Scientist: The target is an archaeal putative transcriptional regulator with C-terminal CBS domains.

Target sequence: MLTIPELKEITYEIRTARQKHKIKSSELARASKISPSAMSKLENDRLKPSYNMVYGVLDALNKLIVAKGTPKSVSLKMIRNVISVSPVDTISRAREIMKKNDISQLPIVDRDGRITGLVTEKSILDNPDAVTCDEAIEFSYAIVGPDEDLEKARQVVRNVQAILVVKDGRLFGILTKSDFL

Starting minibinder: SEEIEKLIKEAEKYSPALARILRFLAKKGGKKGKKQVREALKNVKNQLAASEEYKEAMIESYKKLLKLLD

A model of the two together, with the target as the first chain:
Amino acid sequence: MLTIPELKEITYEIRTARQKHKIKSSELARASKISPSAMSKLENDRLKPSYNMVYGVLDALNKLIVAKGTPKSVSLKMIRNVISVSPVDTISRAREIMKKNDISQLPIVDRDGRITGLVTEKSILDNPDAVTCDEAIEFSYAIVGPDEDLEKARQVVRNVQAILVVKDGRLFGILTKSDFL
Amino acid sequence: SEEIEKLIKEAEKYSPALARILRFLAKKGGKKGKKQVREALKNVKNQLAASEEYKEAMIESYKKLLKLLD
């Protein structure tokens, strides 16, 4: 039995796919050779399109999706196998790990795998009486999922010491400013 | 204080690490402790992968500590 989708179903799919692949409405209108006004009316169910119009929009959308490629995520650039410390690890141990691995920041992860903060060369200097990592903790980090948009991560990294990538509730990767240079 | 210790014990039910952070910040106290609590509050929004329930628990704990440090 052949089924005919309703226009609202088709226009919903057009809008959803366009937005998923970060294609502007004006960009799709131009590729479809229709006005921005006509595209807006089509996507908001304000016009009764011909078959050729719908086909042309879908064809242009598919071509634009191919041209855009797969959206890049933080998984593309993140450092895997992240070295971390517990809150009760000593500052001396944290310094040894930093020196041995040529890194300047360590996520602090509790026994449940939860990220509680960051310890850095700066936070150690700022807390000279600290004995354990939780006494030199700082909070200038972001947590994202592995599918987070890479360009969003680039903007976020300006404002934090590290971006921590979490998958299935566990620390999975790390990004710093140097990973974008 | 007794109120701060109660807060820390309640937080421990969610996370031993959260309880340790609260104890550390409470021990610092004063302007420096309050500054770090405010920084922690600002960075809760950056926890995009954490559950909303856990974020709310962190926010409530930090706000309560901030009031108790006044």
């Amino acid at each position: 039995m052949l089924t005919i989708p309703e226009l609202k179903e088709i226009t919903y799919e057009i809008r959803t796919a366009r937005q998923k692949h970060k294609i502007k409405s004006s960009e799709l209108a131009r590729a479809s050779k229709i006005s921005p006004s006509a595209m807006s009316k089509l996507e908001n169910d304000r016009l009764k399109p011909s078959y050729n119009m719908v086909y042309g929009v879908l064809d242009a959308l598919n071509k634009l999706i191919v041209a855009k490629g797969t959206p890049k995520s933080v998984s593309l650039k993140m450092i895997r196998n992240v070295i971390s410390v517990s809150p009760v690890d000593t500052i001396s141990r944290a310094r040894e790990i930093m020196k041995k691995n040529d890194i300047s920041q360590l996520p602090i992860v509790d026994r449940d795998g939860r990220i509680t903060g960051l310890v850095t060369e700066k936070s150690i200097l700022d807390n000279p009486d600290a004995v354990t990592c939780d006494e030199a903790i700082e909070f200038s980090y972001a947590i994202v999922g592995p599918d987070e948009d890479l360009e969003k991560a680039r903007q976020v990294v300006r404002n934090v010491q590290a971006i921590l990538v979490v998958k299935d509730g566990r620390l999975f990767g790390i990004l710093t400013k140097s990973d974008f240079l | 204080s007794e109120e701060i210790e109660k807060l820390i014990k309640e937080a421990e039910k969610y996370s031993p690490a959260l309880a340790r952070i609260l104890r550390f910040l409470a021990k610092k106290g004063g302007k420096k402790g309050k500054k770090q609590v405010r920084e922690a509050l600002k960075n809760v929004k950056n926890q995009l992968a954490a559950s909303e329930e856990y974020k709310e628990a962190m926010i409530e704990s930090y706000k309560k500590l901030l009031k108790l440090l006044d």

Colleague: All the structures and outcomes here are model predictions, untested by experiment.

Scientist: Say we engineer L48->P into the binder. Gain, loss, or no real change in binding?

Colleague: A large predicted gain. The starting design has no reliable placement on the target, whereas this variant docks with its loop residue P48 against target I115, V166 and G169. Proline restricts the backbone, so it may hold the loop in a shape that suits this largely nonpolar patch. This becomes the incumbent.

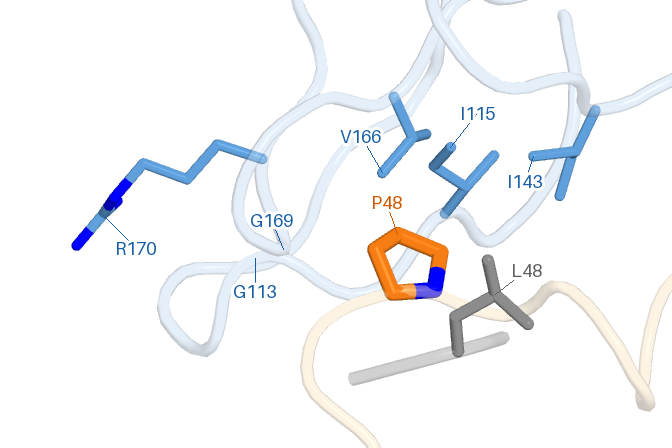
Binder L48->P near target I115, V166 and G169, with the old side chain gray, the new one orange and target residues blue. Each close-up shows one of several predicted models, with close polar atoms joined by dashes; the text counts only contacts that most of the models share.

Scientist: Does F24->Y reduce binding to the target?

Colleague: No, predicted binding holds. In the binder's second helix, F24 lies against target N127, E135, A136, I137 and F139. Tyrosine keeps most of that packing and hydrogen-bonds to N127 and the backbone of I137. The shared ring probably does the work, since the new bonds bring no clear benefit. The incumbent stays.

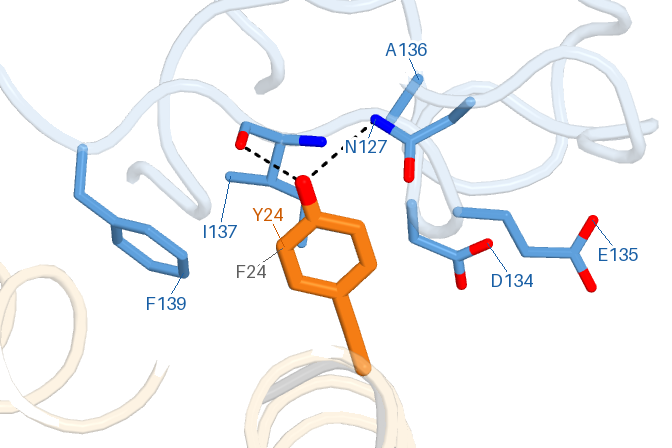
Binder F24->Y with target N127, E135, I137 and F139.

Scientist: Do L25->F and Q47->L together make this a better binder?

Colleague: No, a much worse one by prediction, with no dependable pose. Binder L25, in the second helix, rests on target F139. The binder's loop residue Q47 touches target R114 and I115 and hydrogen-bonds to the I115 backbone. Phenylalanine may crowd the first site, and leucine's side chain cannot make the bond at the second, but either could be responsible.

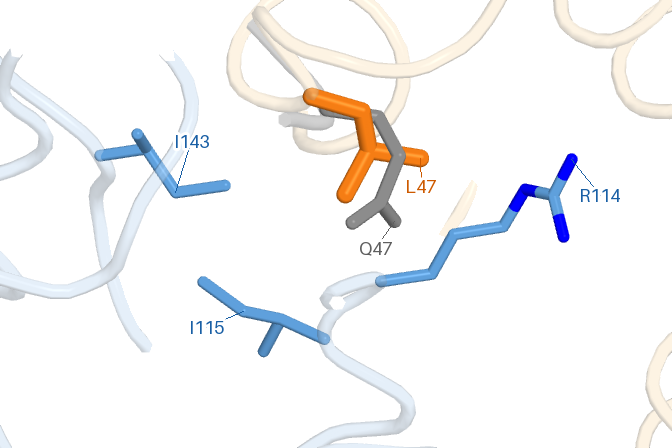
Binder Q47->L with target R114, I115 and I143.

Scientist: What impact does F24->Y with N43->L have on binding strength?

Colleague: Predicted strength drops sharply, and the variant no longer docks convincingly. F24->Y is tolerated alone, so suspicion falls on N43->L in the third helix. Binder N43 hydrogen-bonds to the backbone of target F139 and Y141, and packs against Y141. Leucine is similar in size but has no amide to satisfy those backbone groups.

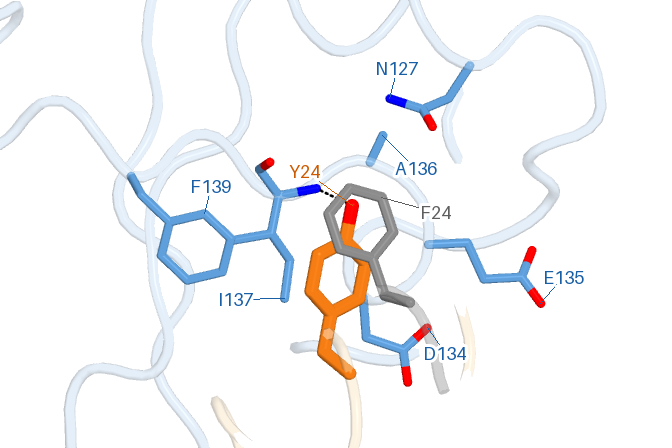
Binder F24->Y with target N127, A136, I137 and F139.

Scientist: What is the expected affinity change for the K28->L and Q47->I variant?

Colleague: A large expected decrease, with no trustworthy pose. Binder K28, in the second helix, hydrogen-bonds to target N127, and binder Q47 to the backbone of target I115. Both become hydrocarbon side chains that cannot form such bonds. That plausibly explains the loss, though their shares can't be separated.

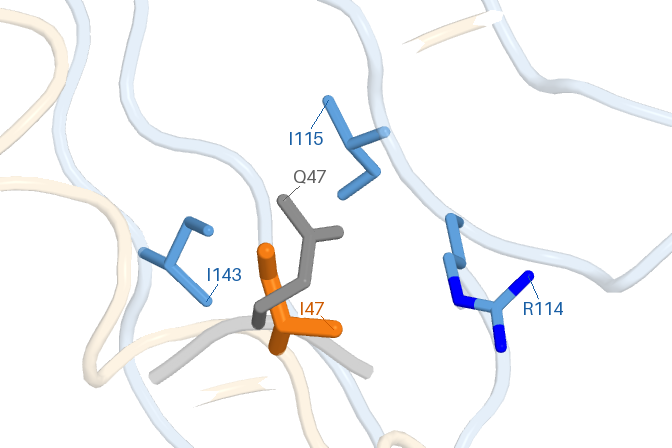
Binder Q47->I with target R114, I115 and I143.

Scientist: Suppose we put A50->E into the binder's loop. Gain, loss, or no real change?

Colleague: A large predicted loss. Binder A50 only grazes target R114, and glutamate forms a salt bridge with it. But although binder Q47 picks up target I143, binder N46 loses its packing and backbone hydrogen bond there, and binder E39 leaves target S140. The peripheral charge pair seems to come at the expense of more valuable contacts.

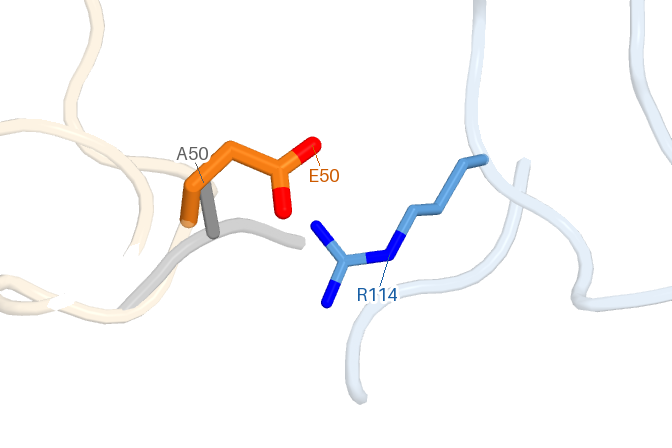
Binder A50->E with target R114.

Scientist: Does N46->F with P48->E reduce binding?

Colleague: Yes, the model has it falling steeply. Binder N46, in the third helix, packs against target I143 and bonds to its backbone. F46 instead touches target A142, V156 and V160, while E48 forms a salt bridge with target K152, and both pair their backbones with I143. However, the proline's nonpolar contacts go, as does binder Q47's packing against target R114 and I115. The new contacts apparently don't compensate, and neither substitution can be singled out.

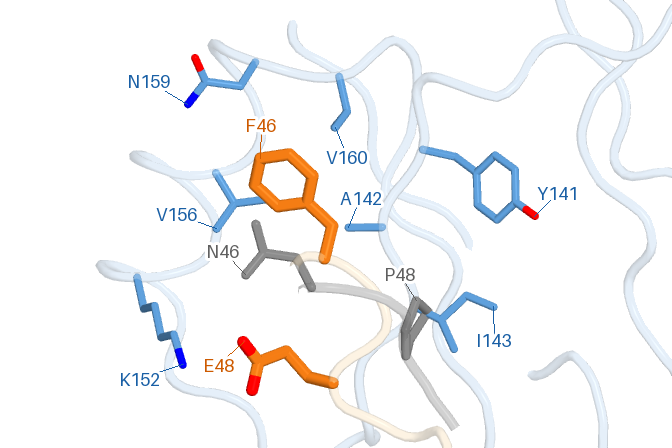
Binder N46->F and P48->E with target A142, I143, K152, V156 and V160.

Scientist: Does F24->Q improve the binder?

Colleague: No, it is predicted to be far worse. Glutamine still touches target E135 and I137 and bonds to the I137 backbone, but gives up N127, A136 and F139. Binder K28 also loses its bond to target N127. Since tyrosine works here, the position probably needs the broad face of an aromatic ring.

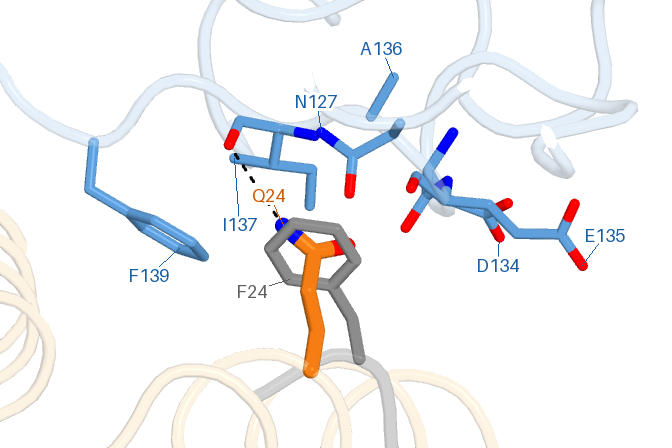
Binder F24->Q with target N127, E135, A136, I137 and F139.

Scientist: How does N46->Y affect binding strength?

Colleague: Modelled strength decreases greatly, and no credible pose remains. Tyrosine replaces the compact asparagine that sits against target I143 and bonds to its backbone. A large ring may be hard to fit beside that strand in this pose, which would also agree with the variant containing F46.

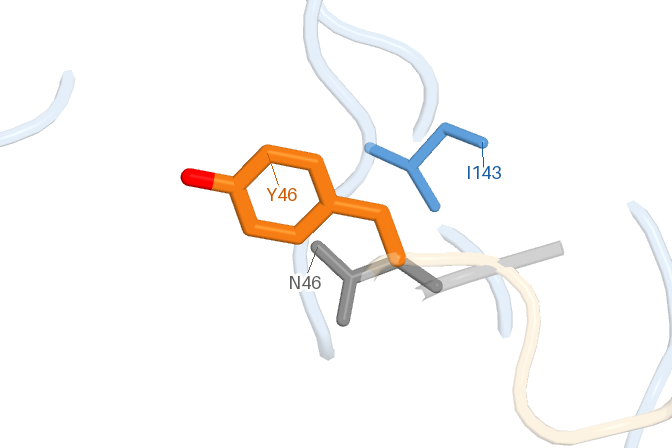
Binder N46->Y with target I143.

Scientist: What affinity change is expected for N43->F?

Colleague: A large predicted decrease. Phenylalanine touches target F139, S140 and V160, but forfeits the asparagine's bonds to the target's F139 and Y141 backbone. The pose shifts: binder R20 reaches target P87 and binder K27 pairs with target E135, while binder F24 and E39 lose packing. This substitution stands alone, so it is the best evidence that nonpolar bulk can't replace those hydrogen bonds.

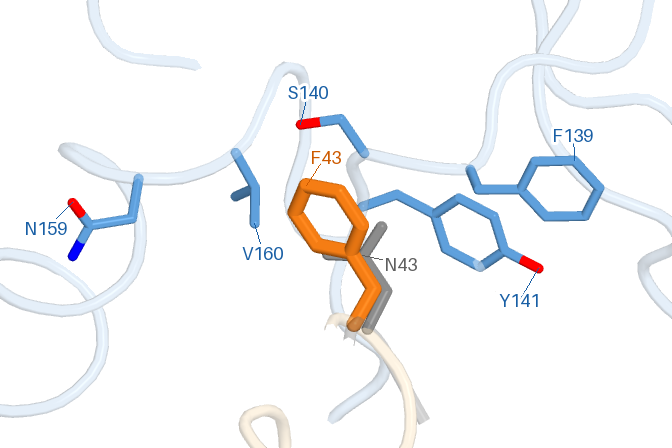
Binder N43->F with target F139, S140, Y141 and V160.

Scientist: Say we introduce P48->R. Gain, loss, or no real change?

Colleague: A heavy loss in the prediction. The pose shifts, and binder residue 48 leaves the proline's patch for target V144 and E148, pairing its backbone with target I143. Arginine forms a salt bridge with E148 but also comes close to the positive target K152. That repulsion may offset the bridge, and binder F24 and E39 lose contact with target N127 and F139, respectively.

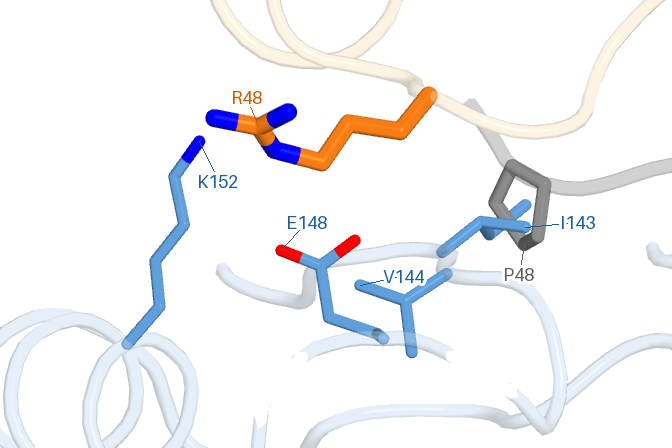
Binder P48->R with target I143, V144, E148 and K152.

Scientist: Does I21->K weaken binding?

Colleague: Yes, predicted binding falls drastically, leaving no reliable pose. Binder I21, in the second helix, packs against target T116 and F139. Lysine would put a charge beside that aromatic ring, and the cost of shielding it from water is a likely cause.

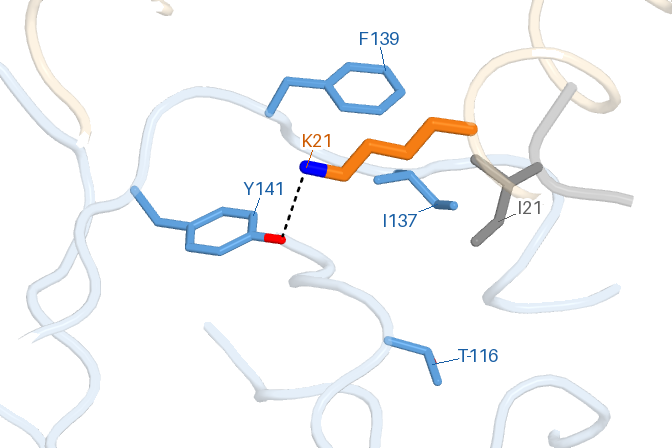
Binder I21->K with target T116 and F139.

Scientist: Do E39->L and N43->D make a better binder?

Colleague: No, a far worse one in the model, which can't place it with confidence. Binder E39, in the third helix, touches target F139 and S140 and sits near the like-charged E138, so leucine might seem helpful. But aspartate at binder position 43 lacks asparagine's ability to donate hydrogen bonds to the target backbone. That fits the other losses at 43, though E39->L may contribute.

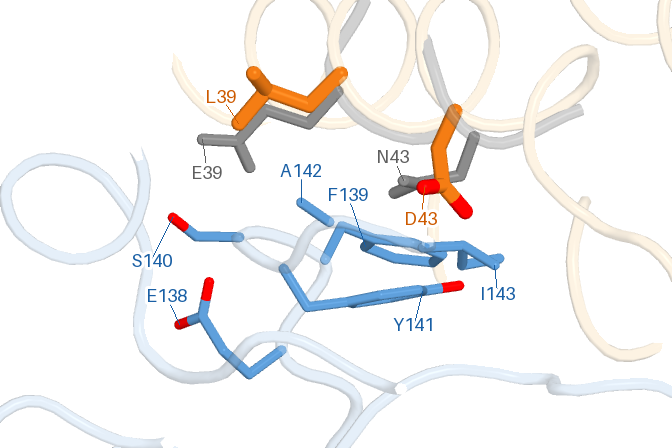
Binder E39->L and N43->D with target E138, F139, S140 and Y141.

Scientist: What is the impact of R20->Q with A49->F on binding strength?

Colleague: Computed strength decreases sharply, and there is no settled pose. Binder R20, in the second helix, forms salt bridges with target D134 and E135 and a hydrogen bond with T132. Neutral glutamine can't keep the bridges. The binder's loop residue A49 nestles against target G113, its backbone bonded to R114, and a ring may not fit there. Either substitution could account for the result.

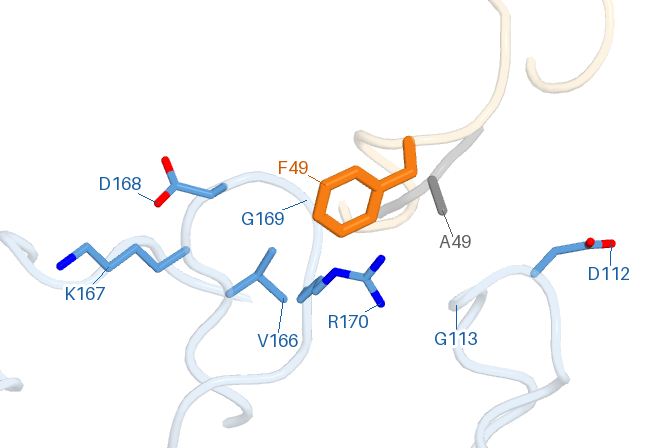
Binder A49->F with target D112, G113, V166 and G169.

Scientist: What is the expected affinity change for V37->G with P48->Y?

Colleague: An expected increase, and this variant becomes the incumbent. Binder position 37, in the third helix, makes no lasting target contact before or after. Y48 trades the proline's patch for target A142, V144, K152 and V156, and pairs its backbone with I143. Glutamate and arginine make that pairing too, so the difference may be a broad, uncharged ring covering the nonpolar surface.

The pose shifts as well. Binder P16, R20 and K27 gain target R114, P87 and E135, respectively, and binder E39 escapes target E138, while binder F24 and Q36 each lose a contact. The glycine could influence that shift, so tyrosine can't take sole credit.

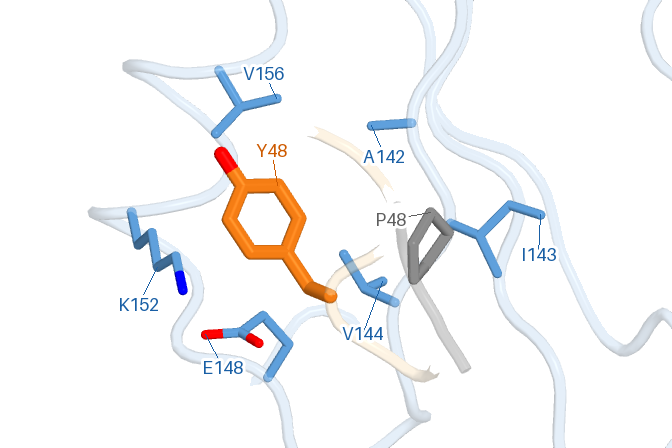
Binder P48->Y with target A142, I143, V144, K152 and V156.

Scientist: Say we add A50->E and S51->P. Gain, loss, or no real change?

Colleague: A large predicted loss. Neither binder loop residue has a stable target contact in the incumbent. The variant adopts a different pose, with binder E50 against target S50 and Y51 and bonded to the Y51 backbone, and binder P51 brushing target S50. The substitutions may reshape the loop so that it no longer suits the original site, but the contacts don't establish why.

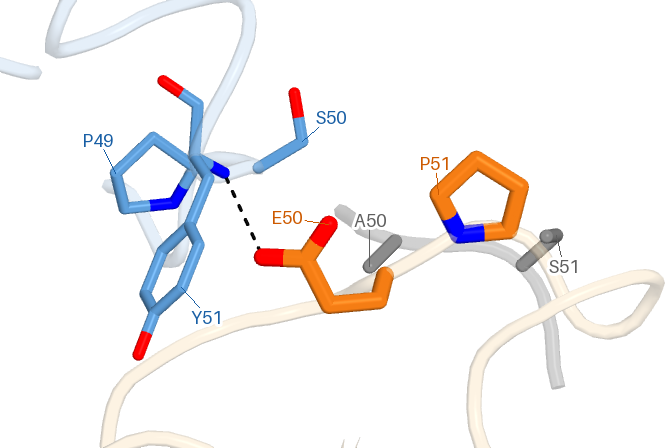
Binder A50->E and S51->P with target P49, S50 and Y51.

Scientist: Does N46->L reduce binding?

Colleague: No, modelled binding is about the same. In the incumbent's pose, binder N46 packs against target A142 and bonds to I143 through its backbone. Leucine does both, although binder Y48 loses its contact with A142. A backbone bond needs no amide side chain, which probably explains the tolerance. The incumbent stays.

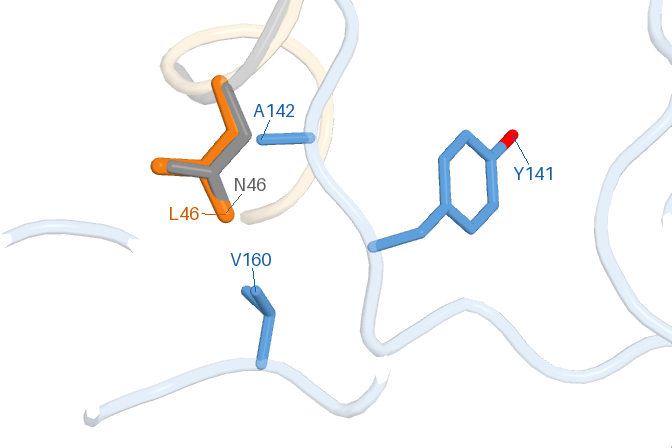
Binder N46->L with target Y141, A142 and V160.

Scientist: Which design is best overall, then?

Colleague: The one carrying V37->G and L48->Y relative to the start, reached by way of P48. It has a confidently modelled interface and far better predicted binding than the starting design.

Final sequence: SEEIEKLIKEAEKYSPALARILRFLAKKGGKKGKKQGREALKNVKNQYAASEEYKEAMIESYKKLLKLLD

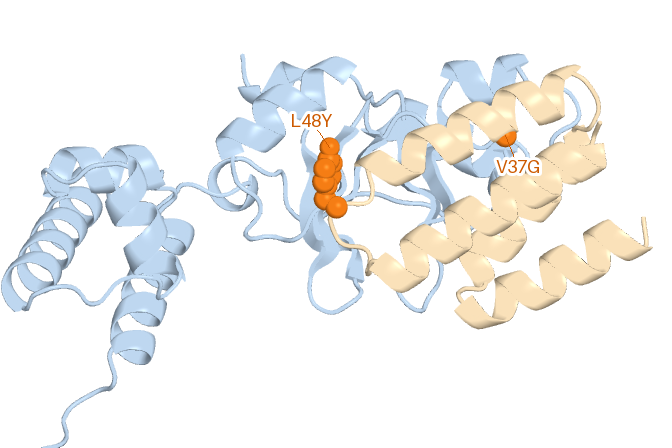
The whole final complex, with the target pale blue, the binder pale orange and the side chains that differ from the start as orange spheres.

Scientist: What does this target want from a binder?

Colleague: The predictions favor nonpolar cover around target F139, supplied by binder I21, L25, A40 and an aromatic ring at 24, either phenylalanine or tyrosine. They favor asparagine at binder 43, bonding to the backbone of target F139 and Y141. Binder 46, 48 and 49 then pair their backbones with target I143. Asparagine or leucine serves at 46 in the final pose, and tyrosine at 48 covers target A142, V144, K152 and V156. Around the edge, binder R20 and K27 pair with target D134 and E135, and binder K28 bonds to target N127, though none is examined alone.

The predictions argue against lysine at binder 21, losing the ring at 24, replacing N43, and charges at 48 or glutamate at 50, even when they form salt bridges. Rings at 46 and nonpolar replacements at 47 also fare badly, though only in the earlier pose and mostly alongside other substitutions.